Side-chain replacements in a minibinder against a bS18 acetyltransferase

The surface covered by the binder ran across several strands of the [ribosomal protein bS18]-alanine N-acetyltransferase of Ruminococcus sp. and onto neighbouring loops and helices. It was rich in acidic side chains, with aromatic residues, serines and a few basic groups among them. The 78-residue minibinder met this surface mainly through its first helix, with further contacts from its first strand and its loops.

Target sequence: MMLRADKNTSPDIYTKLSETEKICISDGWSAESFKSEALKDNGIVLYIQEESGEISALLTAYTATGEADITNVAVIPEYRRKGYATALISELEKIIPDDTEDIFLEVRESNTNAISLYIKSGFEKISVRKRFYSNPQENAIIMKKKAGIRK

Starting binder sequence: GKERIRFIFVIESSRPLTKKSLEYYKELFLRKARYIFGRDEPLTPEDLEGYEINIIITDKNGNEKEFPLNSDDSSLED

The two are predicted to dock like this:
Amino acid sequence: MMLRADKNTSPDIYTKLSETEKICISDGWSAESFKSEALKDNGIVLYIQEESGEISALLTAYTATGEADITNVAVIPEYRRKGYATALISELEKIIPDDTEDIFLEVRESNTNAISLYIKSGFEKISVRKRFYSNPQENAIIMKKKAGIRK
Amino acid sequence: GKERIRFIFVIESSRPLTKKSLEYYKELFLRKARYIFGRDEPLTPEDLEGYEINIIITDKNGNEKEFPLNSDDSSLED
Repeated sequence: MMLRADKNTSPDIYTKLSETEKICISDGWSAESFKSEALKDNGIVLYIQEESGEISALLTAYTATGEADITNVAVIPEYRRKGYATALISELEKIIPDDTEDIFLEVRESNTNAISLYIKSGFEKISVRKRFYSNPQENAIIMKKKAGIRK
Repeated sequence: GKERIRFIFVIESSRPLTKKSLEYYKELFLRKARYIFGRDEPLTPEDLEGYEINIIITDKNGNEKEFPLNSDDSSLED
């Protein structure tokens, strides 16, 4: 189920968030970093928990001044192509501040699957950040989505 | 001298740059620097000791504004 981590979230969840992200990238966040972000007024930590208790996907974002920036998205391999990243982005759009105009993210230039997913979710390419990623060194594509109308 | 690093945010912003917005971008840098340095969490200023870090905010036309990471930007509006 879709959940947001906050001050009432069990420490076990932050450990699982870190384990899930590290399956996807070797330099993933620690449990402490997830907790710190979840407790900030303008930090957002979303995750999908399976009936088994496993965390299959997560998204982090940071917001201010009419912007939201998606800082992490991770979906473990066996749960990919099930719409989980799309569901996380949709949930984010429901909870970001009402004055948010734009949502930003970066993605590896070579990650054509993620880029296609973000385009289908309403993001557009706006710029390239040269040599942003390491291990291996690679450009990032900066993408932007206008925040949806809220009624 | 210290190793110098320019970290560039390419931002399509319609909003004026303020102290609050600059603080937001500095906090974003700390969250994003892990990708550059291969670290596993948001960095602290201590993690960056030995570097001269400048945050570059540029629009898509290449116009740049440069801010030291630890600057007090009192010239900007609140």

All structures and changes in binding described here were predicted, and none was measured. Each design was made from, and compared with, the best one so far, called the reference, which at first was the starting binder.

The first design carried Y24F. Tyr24, in the binder's first helix, lay against target Tyr62, Thr63, Ala64 and Glu67. Predicted binding was weaker than for the reference, and the variant could not be placed reliably on the target. Phenylalanine keeps the ring and lacks only the hydroxyl, which suggested that a polar tip was useful here, although no hydrogen bond from Tyr24 had been identified to explain this.

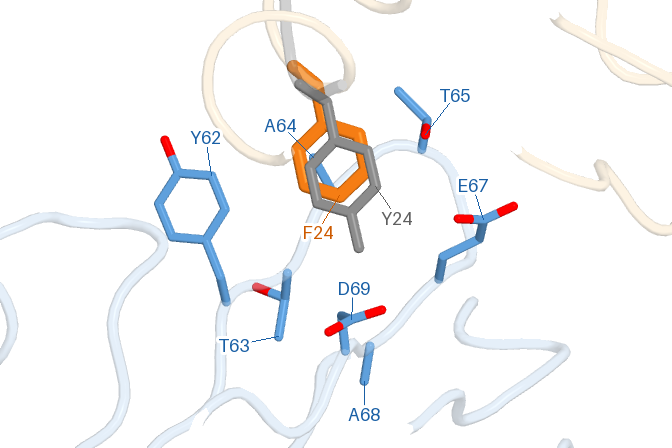
Y24F near target Tyr62, Thr63, Ala64 and Glu67, with the old side chain in gray, the new one in orange and target residues in blue. Each close-up shows one of several predicted models, with close polar atoms joined by dashes; the text counts only contacts that most of the models share.

K32Y replaced a lysine of the same helix that formed salt bridges with target Asp69 and Glu106, rested on Phe132 and sat near the like charge of Arg129. The model indicated a greatly weakened interface, with no dependable binding arrangement. Tyrosine removed the possible repulsion, but a neutral, bulky ring probably could not stand in for a flexible cation between the carboxylates.

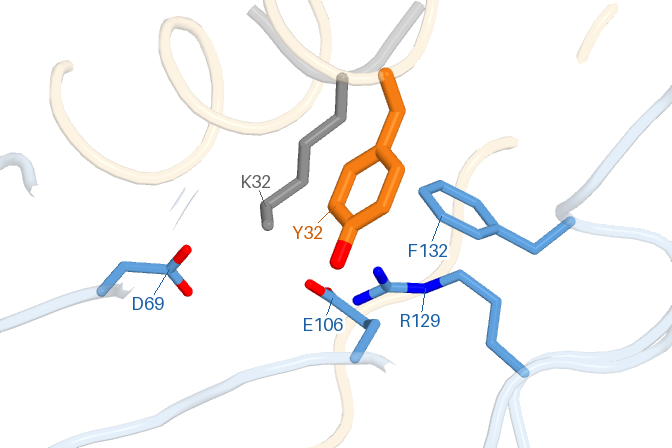
K32Y, laid onto the earlier design's pose, with target Asp69, Glu106, Arg129 and Phe132.

R31Y altered the adjacent binder residue, an arginine that paired with target Glu37, leaned on Tyr62 and lay close to Lys40. The variant's computed affinity was lower than that of the reference, and its position on the target was uncertain. The likely cost was the salt bridge, for which a ring beside target Tyr62 apparently did not compensate.

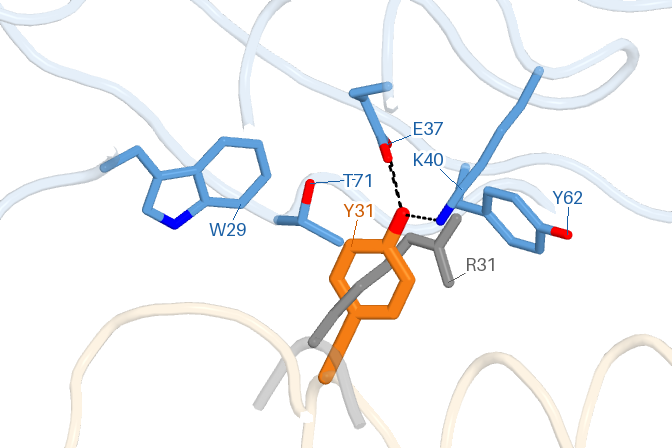
R31Y with target Trp29, Glu37, Lys40, Tyr62 and Thr71.

I8Y/K32R/E41P changed a strand, a helix and a loop of the binder. Ile8 made a backbone hydrogen bond to target Arg129, Lys32 bridged target Asp69 and Glu106, and Glu41 hydrogen-bonded to target Ser30 and Ser33. As a result of these replacements, much predicted affinity was lost, and no trustworthy complex emerged. Proline cannot make glutamate's side-chain hydrogen bonds, and arginine may have fitted poorly despite keeping the charge, but the individual effects could not be separated.

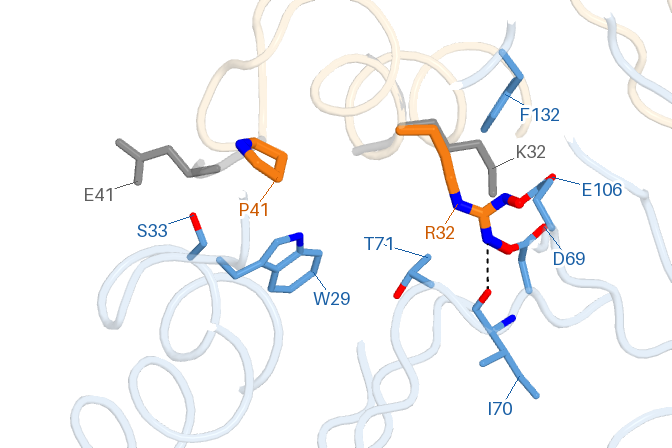
K32R and E41P with target Trp29, Ser33, Asp69, Glu106 and Phe132.

F37Y added a hydroxyl to a binder helix residue that only grazed target Ser134. Against the reference, it was predicted to tie on binding. Tyr37 found no lasting partner, while binder Arg34 lost its hydrogen bond to the target Asp27 backbone and binder Pro42 its contact with target Trp29. Position 37 seemed peripheral, and the replacement was not kept.

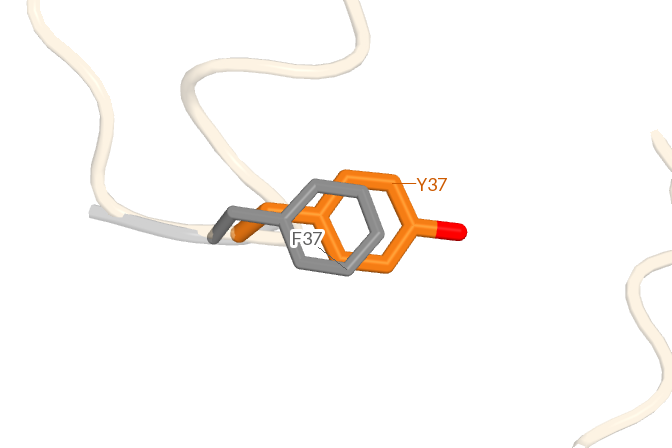
F37Y, with no target residue near enough to be drawn.

Y35V replaced a binder helix tyrosine that nestled against target Phe132 and Tyr133, hydrogen-bonded to the Thr71 backbone and made backbone hydrogen bonds with Ser134. Modelled binding strength appeared lower than for the reference, and the binding mode was unresolved. Valine was probably too short to reach the target's rings, and its branched side chain also suits helices poorly. The starting binder remained the reference.

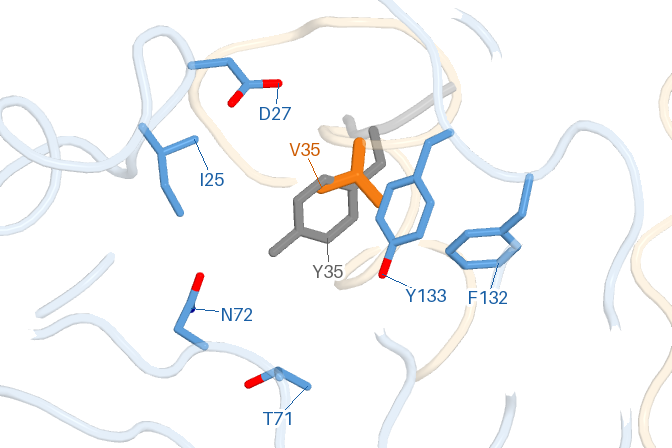
Y35V with target Asp27, Thr71, Asn72, Phe132 and Tyr133.

E41D shortened the binder loop glutamate that hydrogen-bonded to target Ser30 and Ser33. According to the model, this strengthened the interface, and the design became the reference. Asp41 kept both serine partners and added a hydrogen bond to the Ser30 backbone. Elsewhere, binder Arg31 gained contact with target Thr71, binder Tyr35 lost its bond to Thr71 and its backbone-to-backbone bond with Ser134, and binder Ile36 left target Phe132. The shorter, less mobile carboxylate may have anchored the loop well enough to outweigh these losses.

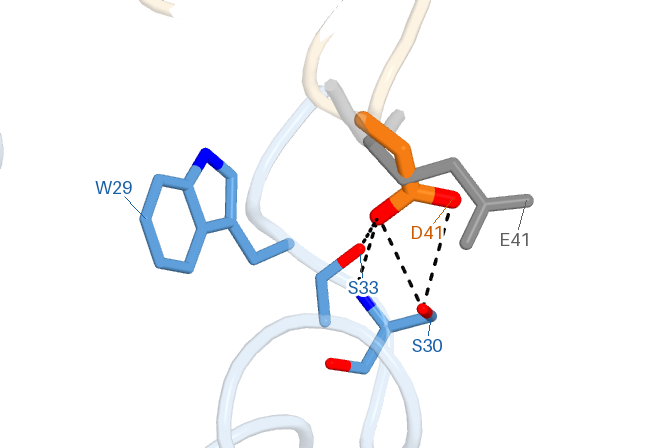
E41D with target Trp29, Ser30 and Ser33.

L28Q put an amide in place of a binder helix leucine lying against target Tyr62 and Asp69. Expected affinity was similar to that of the reference, which was retained. Gln28 touched the same residues, although binder Arg31 lost contact with target Thr71. At this partly polar site, filling the space may have mattered more than being hydrophobic.

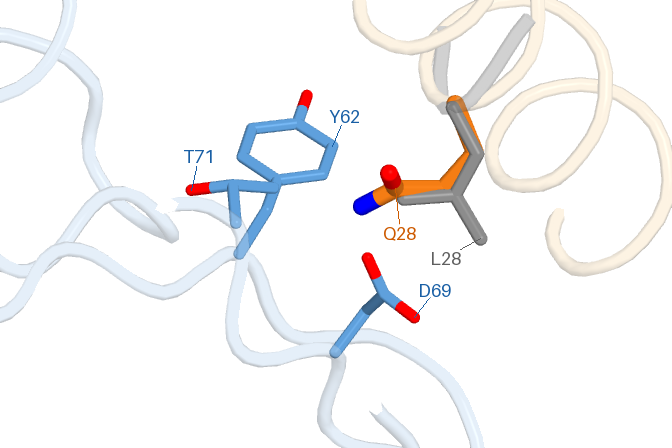
L28Q with target Tyr62, Asp69 and Thr71.

Y35H exchanged the binder tyrosine that now rested on target Phe132 and Tyr133 and made a backbone hydrogen bond to Ser134. With this replacement, predicted affinity was gained, and it was carried forward alongside E41D. His35 preserved those contacts, binder Ile36 returned to target Phe132, and binder Arg15 gained a hydrogen bond to the target Asp99 backbone. Taken with the valine result, this suggested that the site favored a flat ring, and that a smaller one let neighbouring residues settle more closely.

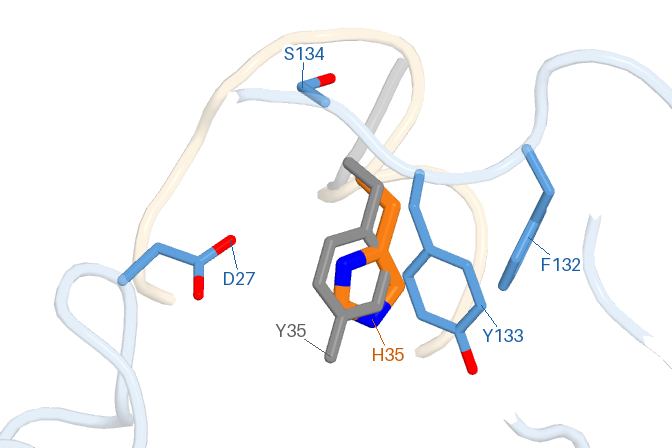
Y35H with target Asp27, Phe132, Tyr133 and Ser134.

V10I/D40S/L69F involved binder Val10 in the first strand and Leu69 in a loop, neither in regular contact with the target, and loop residue Asp40, which formed a salt bridge with target Lys22 and lay against target Asp27. The design was predicted to beat the reference on binding, and all three replacements were kept. Ile10 brushed target Phe104 and Ser127, Phe69 made no persistent contact, and Ser40 stayed against Asp27 without the salt bridge. Removing a negative charge beside Asp27 may have helped, as may altered packing within the binder, but no replacement was tested alone.

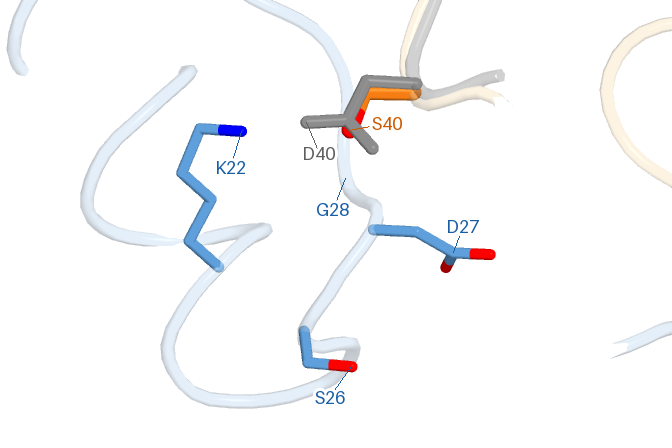
D40S with target Lys22, Ser26, Asp27 and Gly28.

P42R replaced a binder loop proline that sat against target Trp29. Binding seemed weaker in the prediction than for the reference. Arg42 nevertheless still touched Trp29 and added a hydrogen bond to target Ser36 and a salt bridge with Glu37, so the contacts did not explain the result. Proline's rigidity may have supported the loop, or the arginine may have competed with binder Arg31 for Glu37.

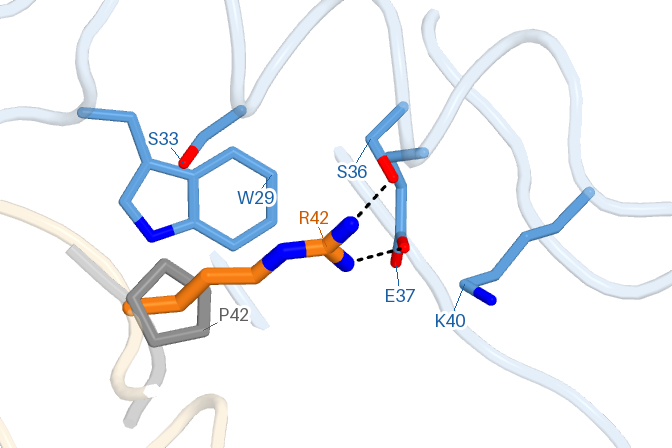
P42R with target Trp29, Ser33, Ser36, Glu37 and Lys40.

I36L moved the branch point of a binder helix side chain that touched target Phe132. The model left the interface about as strong as before, and the reference stood. Leu36 met the same ring, suggesting that either aliphatic shape could supply this contact.

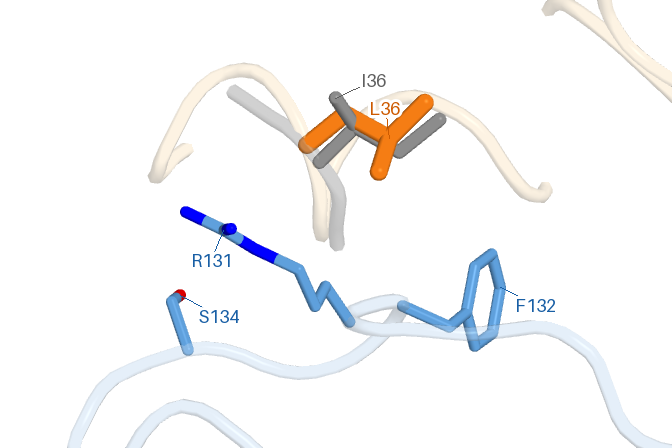
I36L with target Arg131, Phe132 and Ser134.

S14D introduced a charge at a binder loop serine that only just reached target Glu101. The variant's computed affinity was close to that of the reference, and it was not adopted. Asp14 had no stable contact with the target, so it probably avoided much repulsion from the glutamate.

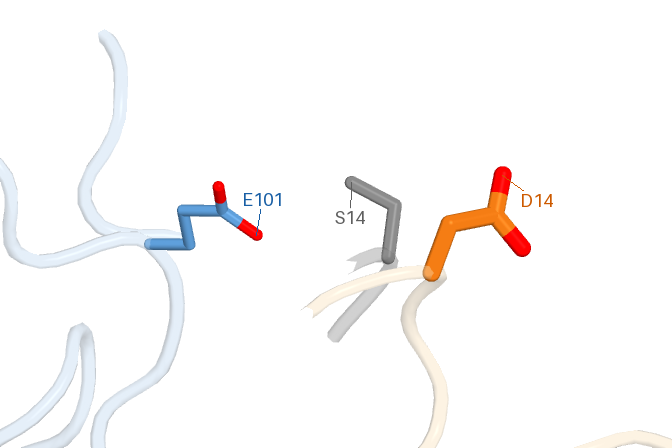
S14D with target Glu101.

I56V trimmed a residue of the binder's second strand that had no consistent target contact. Predicted affinity was neither gained nor lost, and the reference was unchanged. Val56 also stayed out of the interface, where a missing methyl group presumably mattered little.

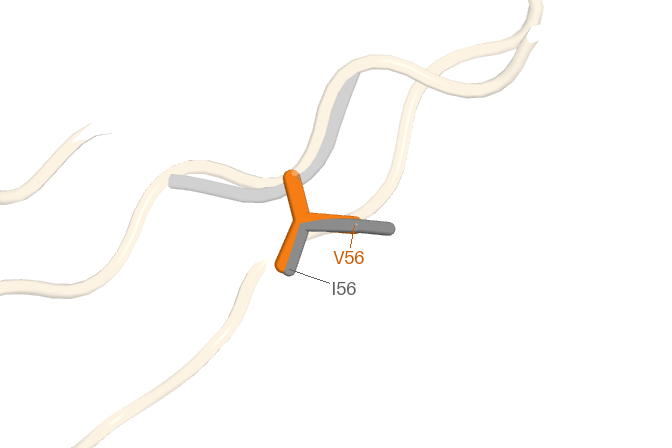
I56V, with no target residue within drawing range.

E3K/I36L/I56V combined a charge reversal in the binder's first strand with two earlier replacements. Of the old residues, only Ile36 steadily touched the target, at Phe132. The prediction was a likely tie with the reference, which again stayed in place. Leu36 kept the contact while Lys3 and Val56 made none of note, consistent with the neutral results for I36L and I56V alone.

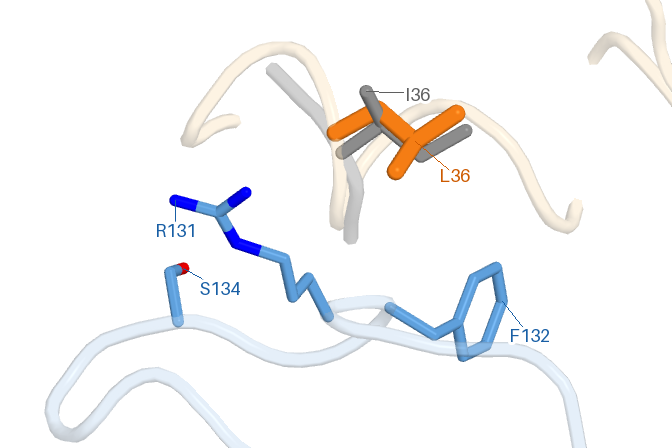
I36L from the combined design, with target Arg131, Phe132 and Ser134.

L28S/R31K/R34D altered the contact face of the binder helix. Leu28 touched target Tyr62 and Asp69; Arg31 paired with target Glu37 and touched Tyr62 and Thr71; Arg34 lay on target Trp29 and hydrogen-bonded to Asn72 and the Asp27 backbone. Predicted binding strength fell far below that of the reference. Ser28 traded its packing for a hydrogen bond to Asp69, Lys31 kept Glu37 and Tyr62 but lost Thr71, and Asp34 merely skimmed Trp29. Losing the Arg34 contacts while bringing an acid toward an acidic surface was a plausible cause, although its share could not be isolated.

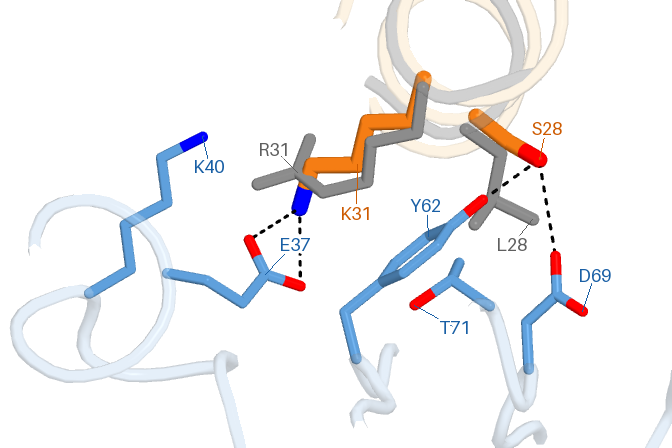
R31K and L28S with target Glu37, Lys40, Tyr62, Asp69 and Thr71.

F7H/K32R/P42E replaced binder Phe7, a strand residue against target Arg129 and Phe132, binder Lys32, between target Asp69 and Glu106, and binder Pro42, on target Trp29. The model showed a much weaker interface and gave no credible placement. Both designs containing K32R had thus fared very poorly, which cast suspicion on arginine there. Each carried other replacements, however, and here the loss of the phenyl ring or the proline could also have been responsible.

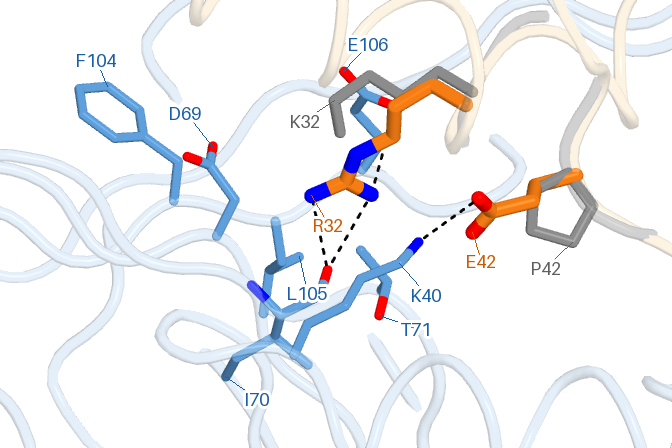
K32R and P42E with target Lys40, Asp69, Thr71, Phe104 and Glu106.

The best design overall carried V10I/Y35H/D40S/E41D/L69F. It was predicted to bind far better than the starting binder, and its interface was modelled with confidence.

Final binder sequence: GKERIRFIFIIESSRPLTKKSLEYYKELFLRKARHIFGRSDPLTPEDLEGYEINIIITDKNGNEKEFPFNSDDSSLED

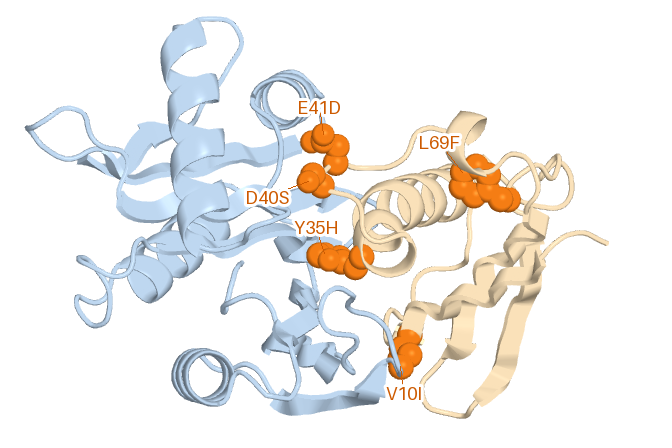
The whole final complex, with the target in pale blue, the binder in pale orange and side chains that differ from the start as orange spheres.

The predictions favored a binder helix that offered positive charges to the target's acids and rings to its aromatic patches. On the binder, this meant lysine at 32 for target Asp69 and Glu106, arginine at 31 for Glu37, and probably arginine at 34 for Asp27, Trp29 and Asn72. Binder position 24 did better with tyrosine than with phenylalanine, and 35 did best with histidine against target Phe132 and Tyr133. Position 28 accepted leucine or glutamine, and 36 isoleucine or leucine. In the following loop, the preferred residues were aspartate at 41 for the target's serines and proline at 42 for Trp29, with serine at 40 supported only in combination. Binder Phe7, Glu12 and Arg15 extended the final interface, although none was tested alone.

The predictions argued against tyrosine at 31 or 32, valine at 35 and arginine at 42 and, less certainly, against arginine at 32 or an acid at 34. Single replacements at the margin of the interface or beyond it, at 14, 37 and 56, made little predicted difference.